# Reading a nanobody interface, swap by swap

The target is a DNA-binding protein.

Target sequence: MATQKALTPDQVKQRFRQRGITITQWAAEHGYKRNAVYRVLNGFDKANYGQAHDIAVALGLKACDPVAA

Starting nanobody sequence: EVQLVESGGRLVRTGGSLRLSCAASGRTSSFAFMGWFRQAPGKEREVVAAINLLSEVTWHADFVKGRFTISRDNAKNTVYLQMNSLKPEDTAVYYCAAGRVKGSGKYEYYWGQGTQVTVSS

In silico complex, binder last:
């Protein structure tokens, strides 16, 4: 694995606060419903595949794999 | 519309250092990451490093072994690749890329024009 480390949900929530953007705004910009993002961020969805996985990667909860193009 | 503009590529001696820059402009808010790819003559394009644009979590390919470091200037939509301890095998065109997550773990990529890095003996 490269030097990359995934963030915890609390660290991601802190990044939203630090950058002054809301989860609602972020979700809209990325084409997701707010509730889908909330479910991933709060651990109600394990994000192992499908849209939940995509959300987790974009949030930084799972490692970015740019080779998967 | 999105534009990625690379700069900083040049000729350097083995053991030298370079910093590449990539400025992103246009509609950038939907990108999940930015990163660097490279392509040497006759070889396939390969990923070098990437950074998540929300979390700033980074990824580096094993072949750079801590010699290259990706970073980001949050205020300017600019990413950098610091390249140290350069070797002749690092000679390639280096491309900036930005990725949007496209479903099922795939990415839609937007590419810059490339900047040539040449490392001489």
């Amino acid at each position: 694995m490269a030097t990359q480390k995934a963030l915890t949900p609390d660290q991601v929530k802190q990044r939203f606060r630090q950058r002054g953007i809301t989860i609602t705004q972020w979700a809209a910009e990325h084409g997701y419903k707010r509730n889908a993002v909330y479910r991933v961020l709060n651990g109600f969805d394990k994000a192992n595949y499908g849209q939940a996985h995509d959300i987790a990667v974009a949030l930084g909860l799972k490692a970015c794999d740019p080779v998967a193009a | 519309e999105v534009q990625l503009v690379e700069s900083g590529g040049r000729l350097v001696r083995t053991g030298g250092s370079l910093r590449l820059s990539c400025a992103a402009s246009g509609r950038t808010s939907s990108f999940a990451f930015m990163g660097w790819f490279r392509q040497a003559p006759g070889k396939e394009r390969e990923v070098v490093a990437a950074i998540n644009l929300l979390s700033e979590v980074t990824w580096h390919a094993d072949f750079v072994k801590g010699r290259f470091t990706i970073s980001r200037d949050n205020a300017k939509n600019t990413v950098y690749l610091q390249m140290n301890s350069l070797k002749p095998e690092d000679t390639a065109v280096y491309y900036c890329a930005a990725g949007r997550v496209k479903g099922s773990g795939k990415y839609e990529y937007y590419w810059g024009q490339g900047t040539q890095v040449t490392v001489s003996s």

Every structure and change in binding described here is predicted by computation, and none is measured.

## Binder loops CDR3 and CDR2

Binder Y109 (numbered sequentially along the chain) sits in CDR3, where it hydrogen-bonds to the backbone of target P66 and rests on target A69. What does Y109I do?

Prediction: The swap is expected to hurt, so the starting design remains the baseline, the best so far. The new complex cannot be modelled reliably, but isoleucine lacks both the ring and the hydroxyl, and probably cannot replace their contacts.

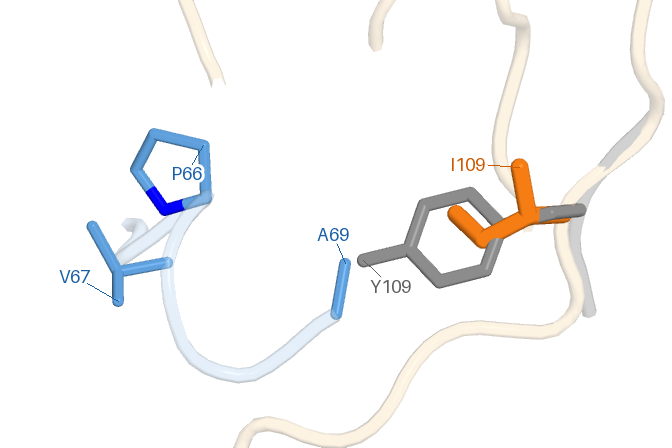
Y109I near target P66, V67 and A69, with the old side chain gray, the new one orange and target residues blue. Throughout, dashed lines are the polar contacts of just the one model drawn; the discussion ignores those that don't recur across predictions.

In CDR2, binder S55 lies against target L7, and its backbone hydrogen-bonds to target R15. How does S55Y fare?

Prediction: Computed binding goes down sharply. No trustworthy placement emerges for this design, and a plausible reason is that the site has room for only a small side chain.

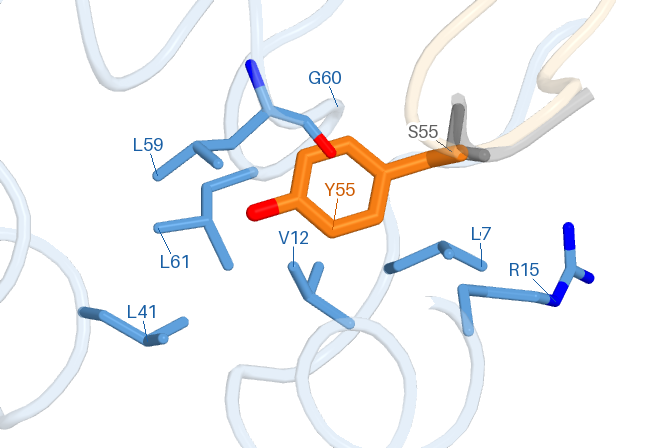
S55Y, overlaid on the baseline's pose, among target residues including L7, V12, R15 and L59.

In CDR3, binder K106 only grazes target A68, and binder E108 has no lasting contact. What happens with K106I and E108F together?

Prediction: This design is predicted to bind more tightly and becomes the baseline. I106 nestles against target C64 and P66 and forms a backbone-to-backbone hydrogen bond with target V67, while F108 also meets P66. Nearby contacts shift: binder F37 now reaches target A68, for example, and binder A32 leaves target A58. Hydrophobic side chains seem to suit this largely nonpolar stretch better than charged ones, though neither swap can be credited alone.

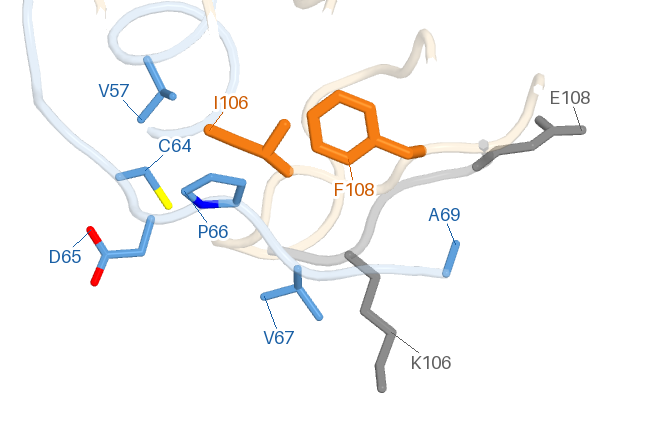
K106I and E108F along target C64 to V67, with the old binder overlaid on the new pose.

## The CDR1 and CDR2 surface

Binder F33, in CDR1, leans on V57 in a target helix. What follows from F33E?

Prediction: Predicted affinity is lower. E33 makes no stable contact with the target, and new backbone hydrogen bonds from binder F108 to target V67 and A69 do not compensate. A charged carboxylate is probably a poor substitute for a broad ring against valine.

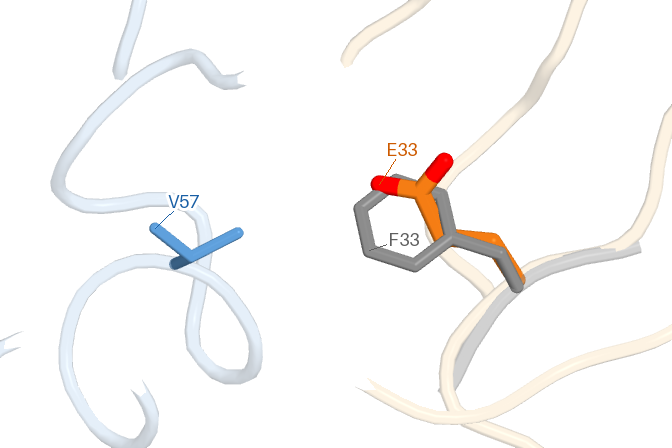
F33E beside target V57.

Binder L54 sits among target R15, F16, W26 and L59, with a backbone hydrogen bond to target R19. Binder I106 touches target C64 and P66 and pairs with the backbone of target V67. How does the complex respond to L54Y with I106Y?

Prediction: The pair is predicted to destabilize the complex severely. The binder's position becomes uncertain, leaving no new contacts to read. Tyrosine may be too bulky or polar for one or both sites, but the two effects cannot be separated.

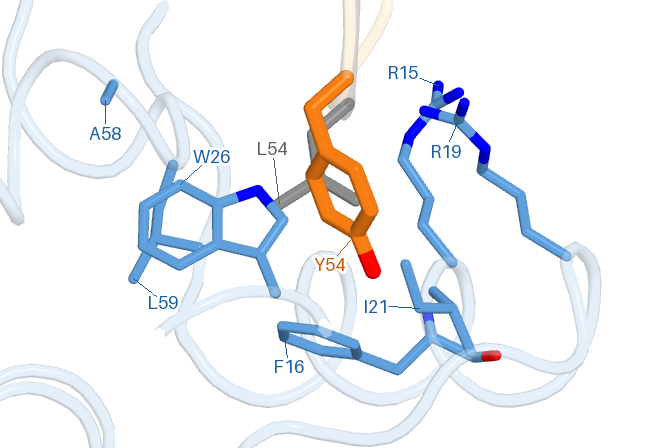
L54Y amid target residues including R15, F16, W26 and L59.

Binder T58, in CDR2, just brushes target Q4. Does T58Q make a difference?

Prediction: Computed binding stays about level, and the baseline keeps threonine. The longer glutamine only skims target T3 and Q4, apparently too lightly to matter.

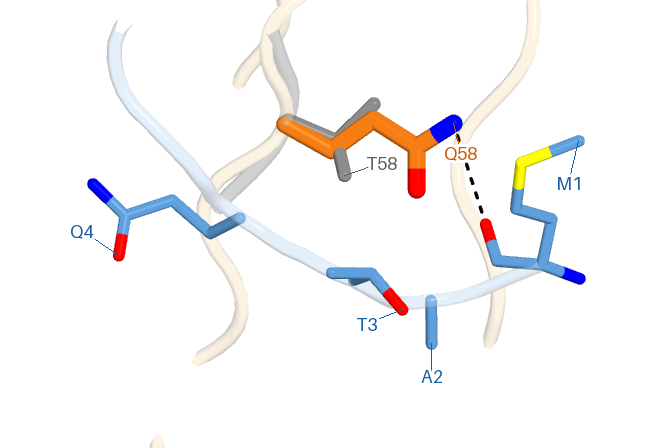
T58Q near target M1, A2, T3 and Q4.

Binder F33, resting on target V57, can also be exchanged for a long, positively charged residue. What comes of F33R?

Prediction: The design is predicted to bind far more weakly, and its bound arrangement is unresolved. With both charges faring poorly here, the position seems to need something phenylalanine supplies, perhaps its flat, nonpolar face.

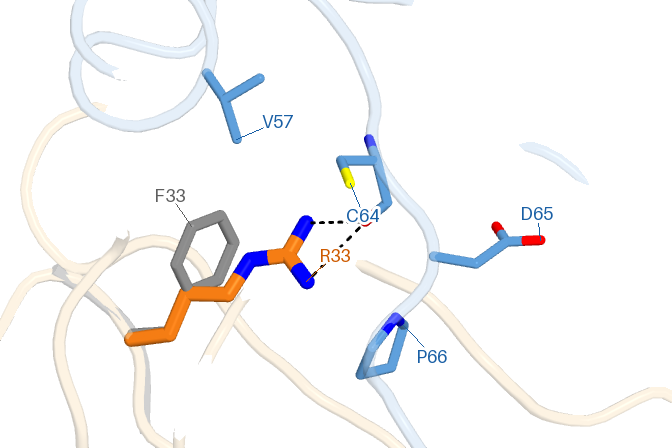
F33R with target V57, C64, D65 and P66.

Binder A50, at the start of CDR2, touches target P66. What is the effect of A50F?

Prediction: Predicted affinity is essentially unchanged, so alanine stays. F50 touches the same proline. Binder F108 gains backbone hydrogen bonds while binder W59 loses its contact with target P66, among other shifts, so gains and losses may cancel.

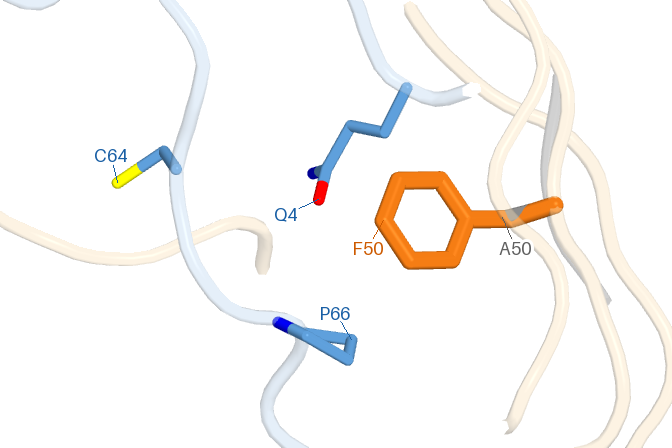
A50F with target Q4, C64 and P66.

## Along the target's strand and helices

Binder F108 lies on P66 in the target's strand. What does adding a hydroxyl through F108Y do?

Prediction: The swap is expected neither to help nor to hurt, and it is not carried forward. Y108 hydrogen-bonds to the backbone of target P66 in place of the earlier packing, which looks like an even trade.

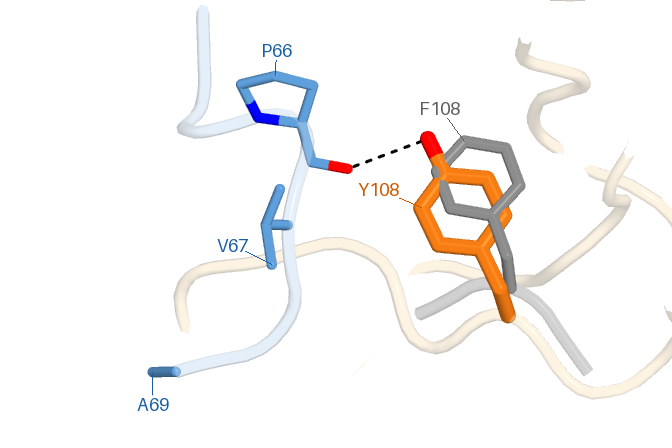
F108Y beside target P66, V67 and A69.

Binder S55 touches target L7 and bonds through its backbone to target R15, while the backbone of binder G103, in CDR3, hydrogen-bonds to target D54. Where do S55L and G103Y lead?

Prediction: Together they are expected to hurt badly, and the modelled complex is too uncertain to interpret. Crowding at position 55 would fit the S55Y result, but losing glycine's backbone freedom could also disturb CDR3.

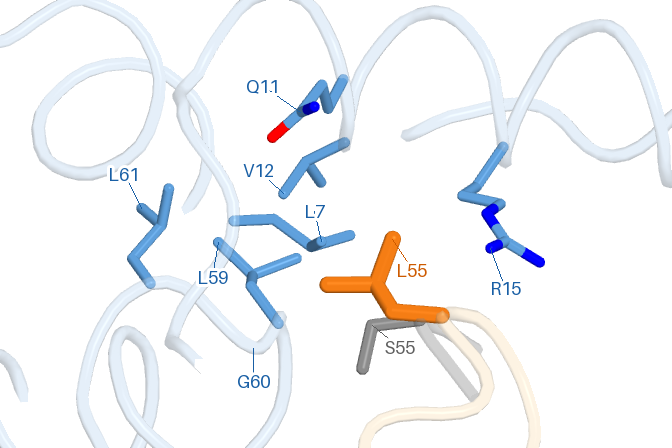
S55L, overlaid on the baseline's pose, near target residues including L7, V12 and R15.

Binder V101, in CDR3, presses on target D54, V57 and A58, and binder F108 covers target P66. What if both become leucine, through V101L and F108L?

Prediction: Computed binding goes down. L101 keeps the same partners, whereas L108 has no persistent contact, and the salt bridge between binder E56 and target R15 disappears. Losing the ring at 108 is a reasonable suspect, although this design does not isolate it.

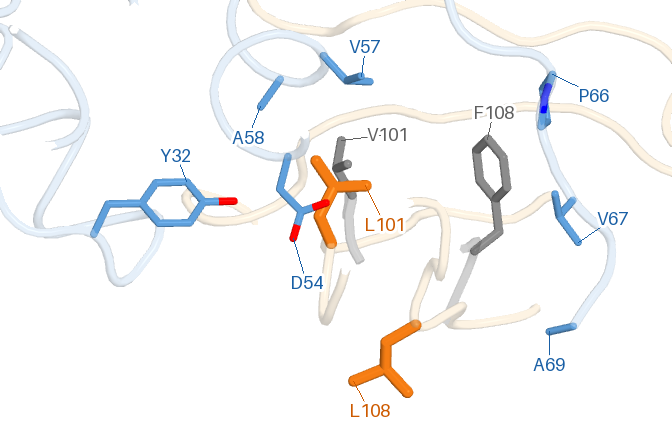
V101L and F108L with target residues including D54, V57, A58 and P66.

## The flanks of CDR2

Binder W59 hydrogen-bonds to target D65 and lies against target P66. How does W59M compare?

Prediction: The design is predicted to bind much more tightly and becomes the baseline. M59 gives up the hydrogen bond but keeps target P66 and reaches target M1 and T3. Binder V47 also meets target M1, and binder T58 now hydrogen-bonds to target Q4. The slimmer, flexible methionine probably lets the target's N-terminus settle against the nanobody.

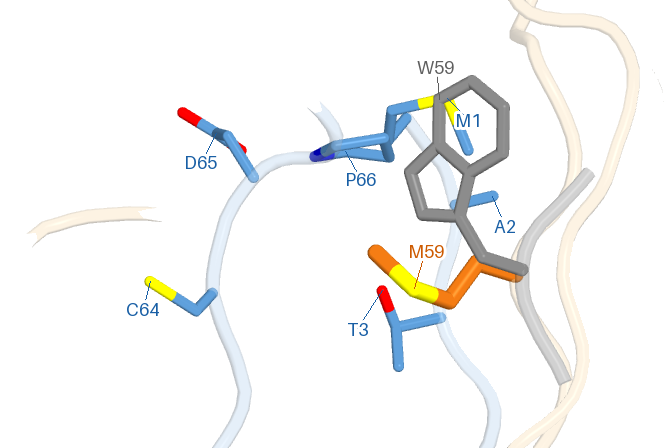
W59M with target M1 to T3 and C64 to P66.

Binder N52 hydrogen-bonds to the backbone of target V57 and A58. What happens with another polar residue, as in N52S?

Prediction: Predicted affinity is far lower. S52 holds no consistent contact, and binder V101 loses touch with target A58. Serine is probably too short to reach the backbone groups that the asparagine amide engages.

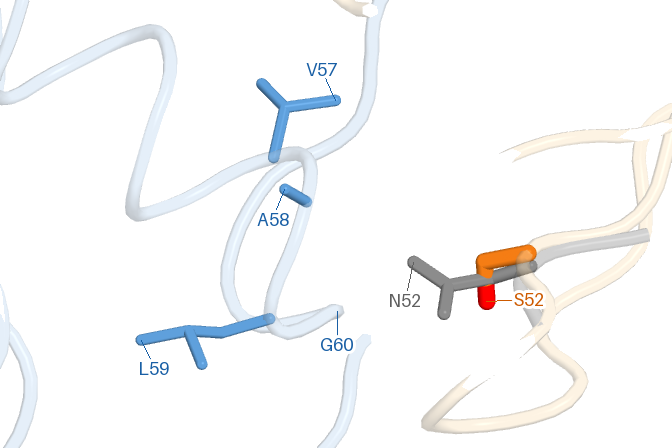
N52S beside target V57, A58, L59 and G60.

## CDR3 and CDR1 against the helices

Binder V101 still sits on target D54, V57 and A58. What does V101P bring?

Prediction: Proline is predicted to stabilize the complex, and this design becomes the baseline. P101 keeps those partners, while binder A32 meets target A58 and binder D62 meets target M1. Proline's ring restricts the backbone and may hold CDR3 in a shape that fits the helix.

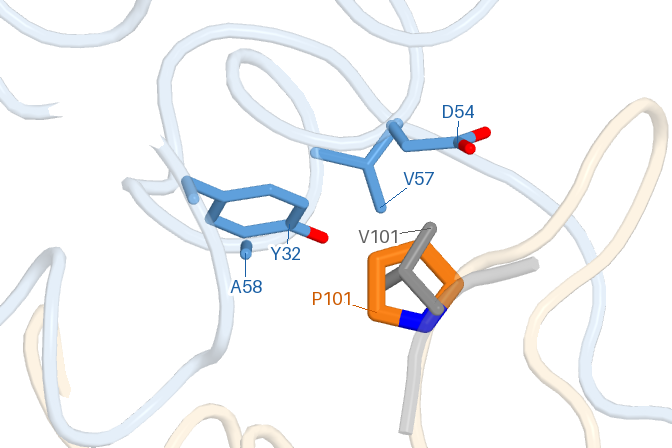
V101P with target Y32, D54, V57 and A58.

In CDR1, the backbone of binder F31 hydrogen-bonds to target H30. How does F31W fare?

Prediction: Computed binding hardly moves, and the baseline keeps F31. W31 makes the same backbone bond, which presumably depends little on which ring is attached.

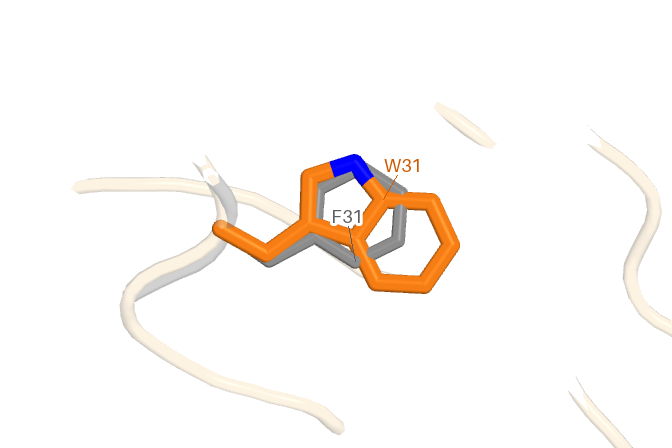
F31W, with no target residue near enough to draw.

Binder K102, in CDR3, makes only glancing contact with target D54. What results from K102N?

Prediction: The design is predicted to bind about as tightly as the baseline, so lysine stays. N102 is similarly peripheral to target D54, suggesting that the positive charge contributes little.

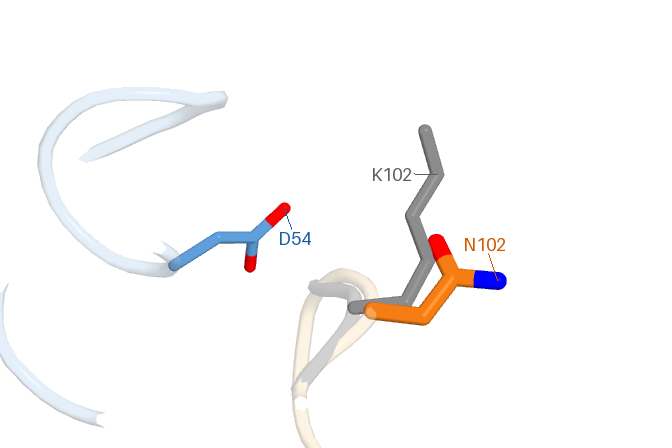
K102N near target D54.

Binder F33 continues to lean on target V57. What does the nonpolar swap F33I do?

Prediction: It is expected to hurt greatly. I33 finds no steady partner, binder L54 loses target W26, and binder T58 loses some of its contact with target Q4. Taken with F33E and F33R, this suggests that hydrophobicity is not enough and that the ring's reach and shape matter.

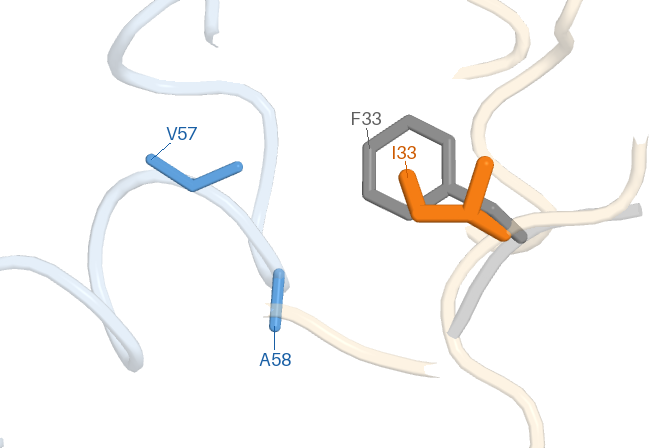
F33I beside target V57 and A58.

## The whole interface

The best design overall carries W59M, V101P, K106I and E108F, and it is predicted to bind far more tightly than the starting nanobody.

Final sequence: EVQLVESGGRLVRTGGSLRLSCAASGRTSSFAFMGWFRQAPGKEREVVAAINLLSEVTMHADFVKGRFTISRDNAKNTVYLQMNSLKPEDTAVYYCAAGRPKGSGIYFYYWGQGTQVTVSS

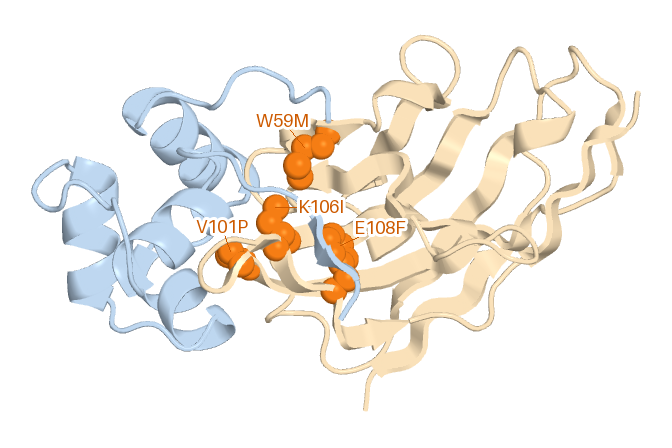
The final complex, with the target pale blue, the binder pale orange and the side chains changed by W59M, V101P, K106I and E108F as orange spheres.

Along target C64 to A69, the predictions favor hydrophobic side chains combined with backbone pairing. Binder I106 and F108, introduced together, provide both. Tyrosine serves about equally at 108 and is preferred to isoleucine at 109. Near the target's N-terminus, flexible methionine at binder position 59 is strongly favored over tryptophan.

Against the target's helices, the predictions favor an aromatic ring at binder position 33, asparagine at 52 to bond with the target backbone, and compact, rigid proline at 101. They also support keeping binder L54 in the hydrophobic patch formed by target F16, W26 and L59, with a small residue at binder position 55.

The swaps to avoid are those that remove the ring at binder position 33, shorten 52 or add bulk at 55. Tyrosines at 54, 103 and 106 are suspect too, though each appears only alongside another swap. The swaps tried at binder positions 31, 50, 58 and 102 leave computed binding about where it was.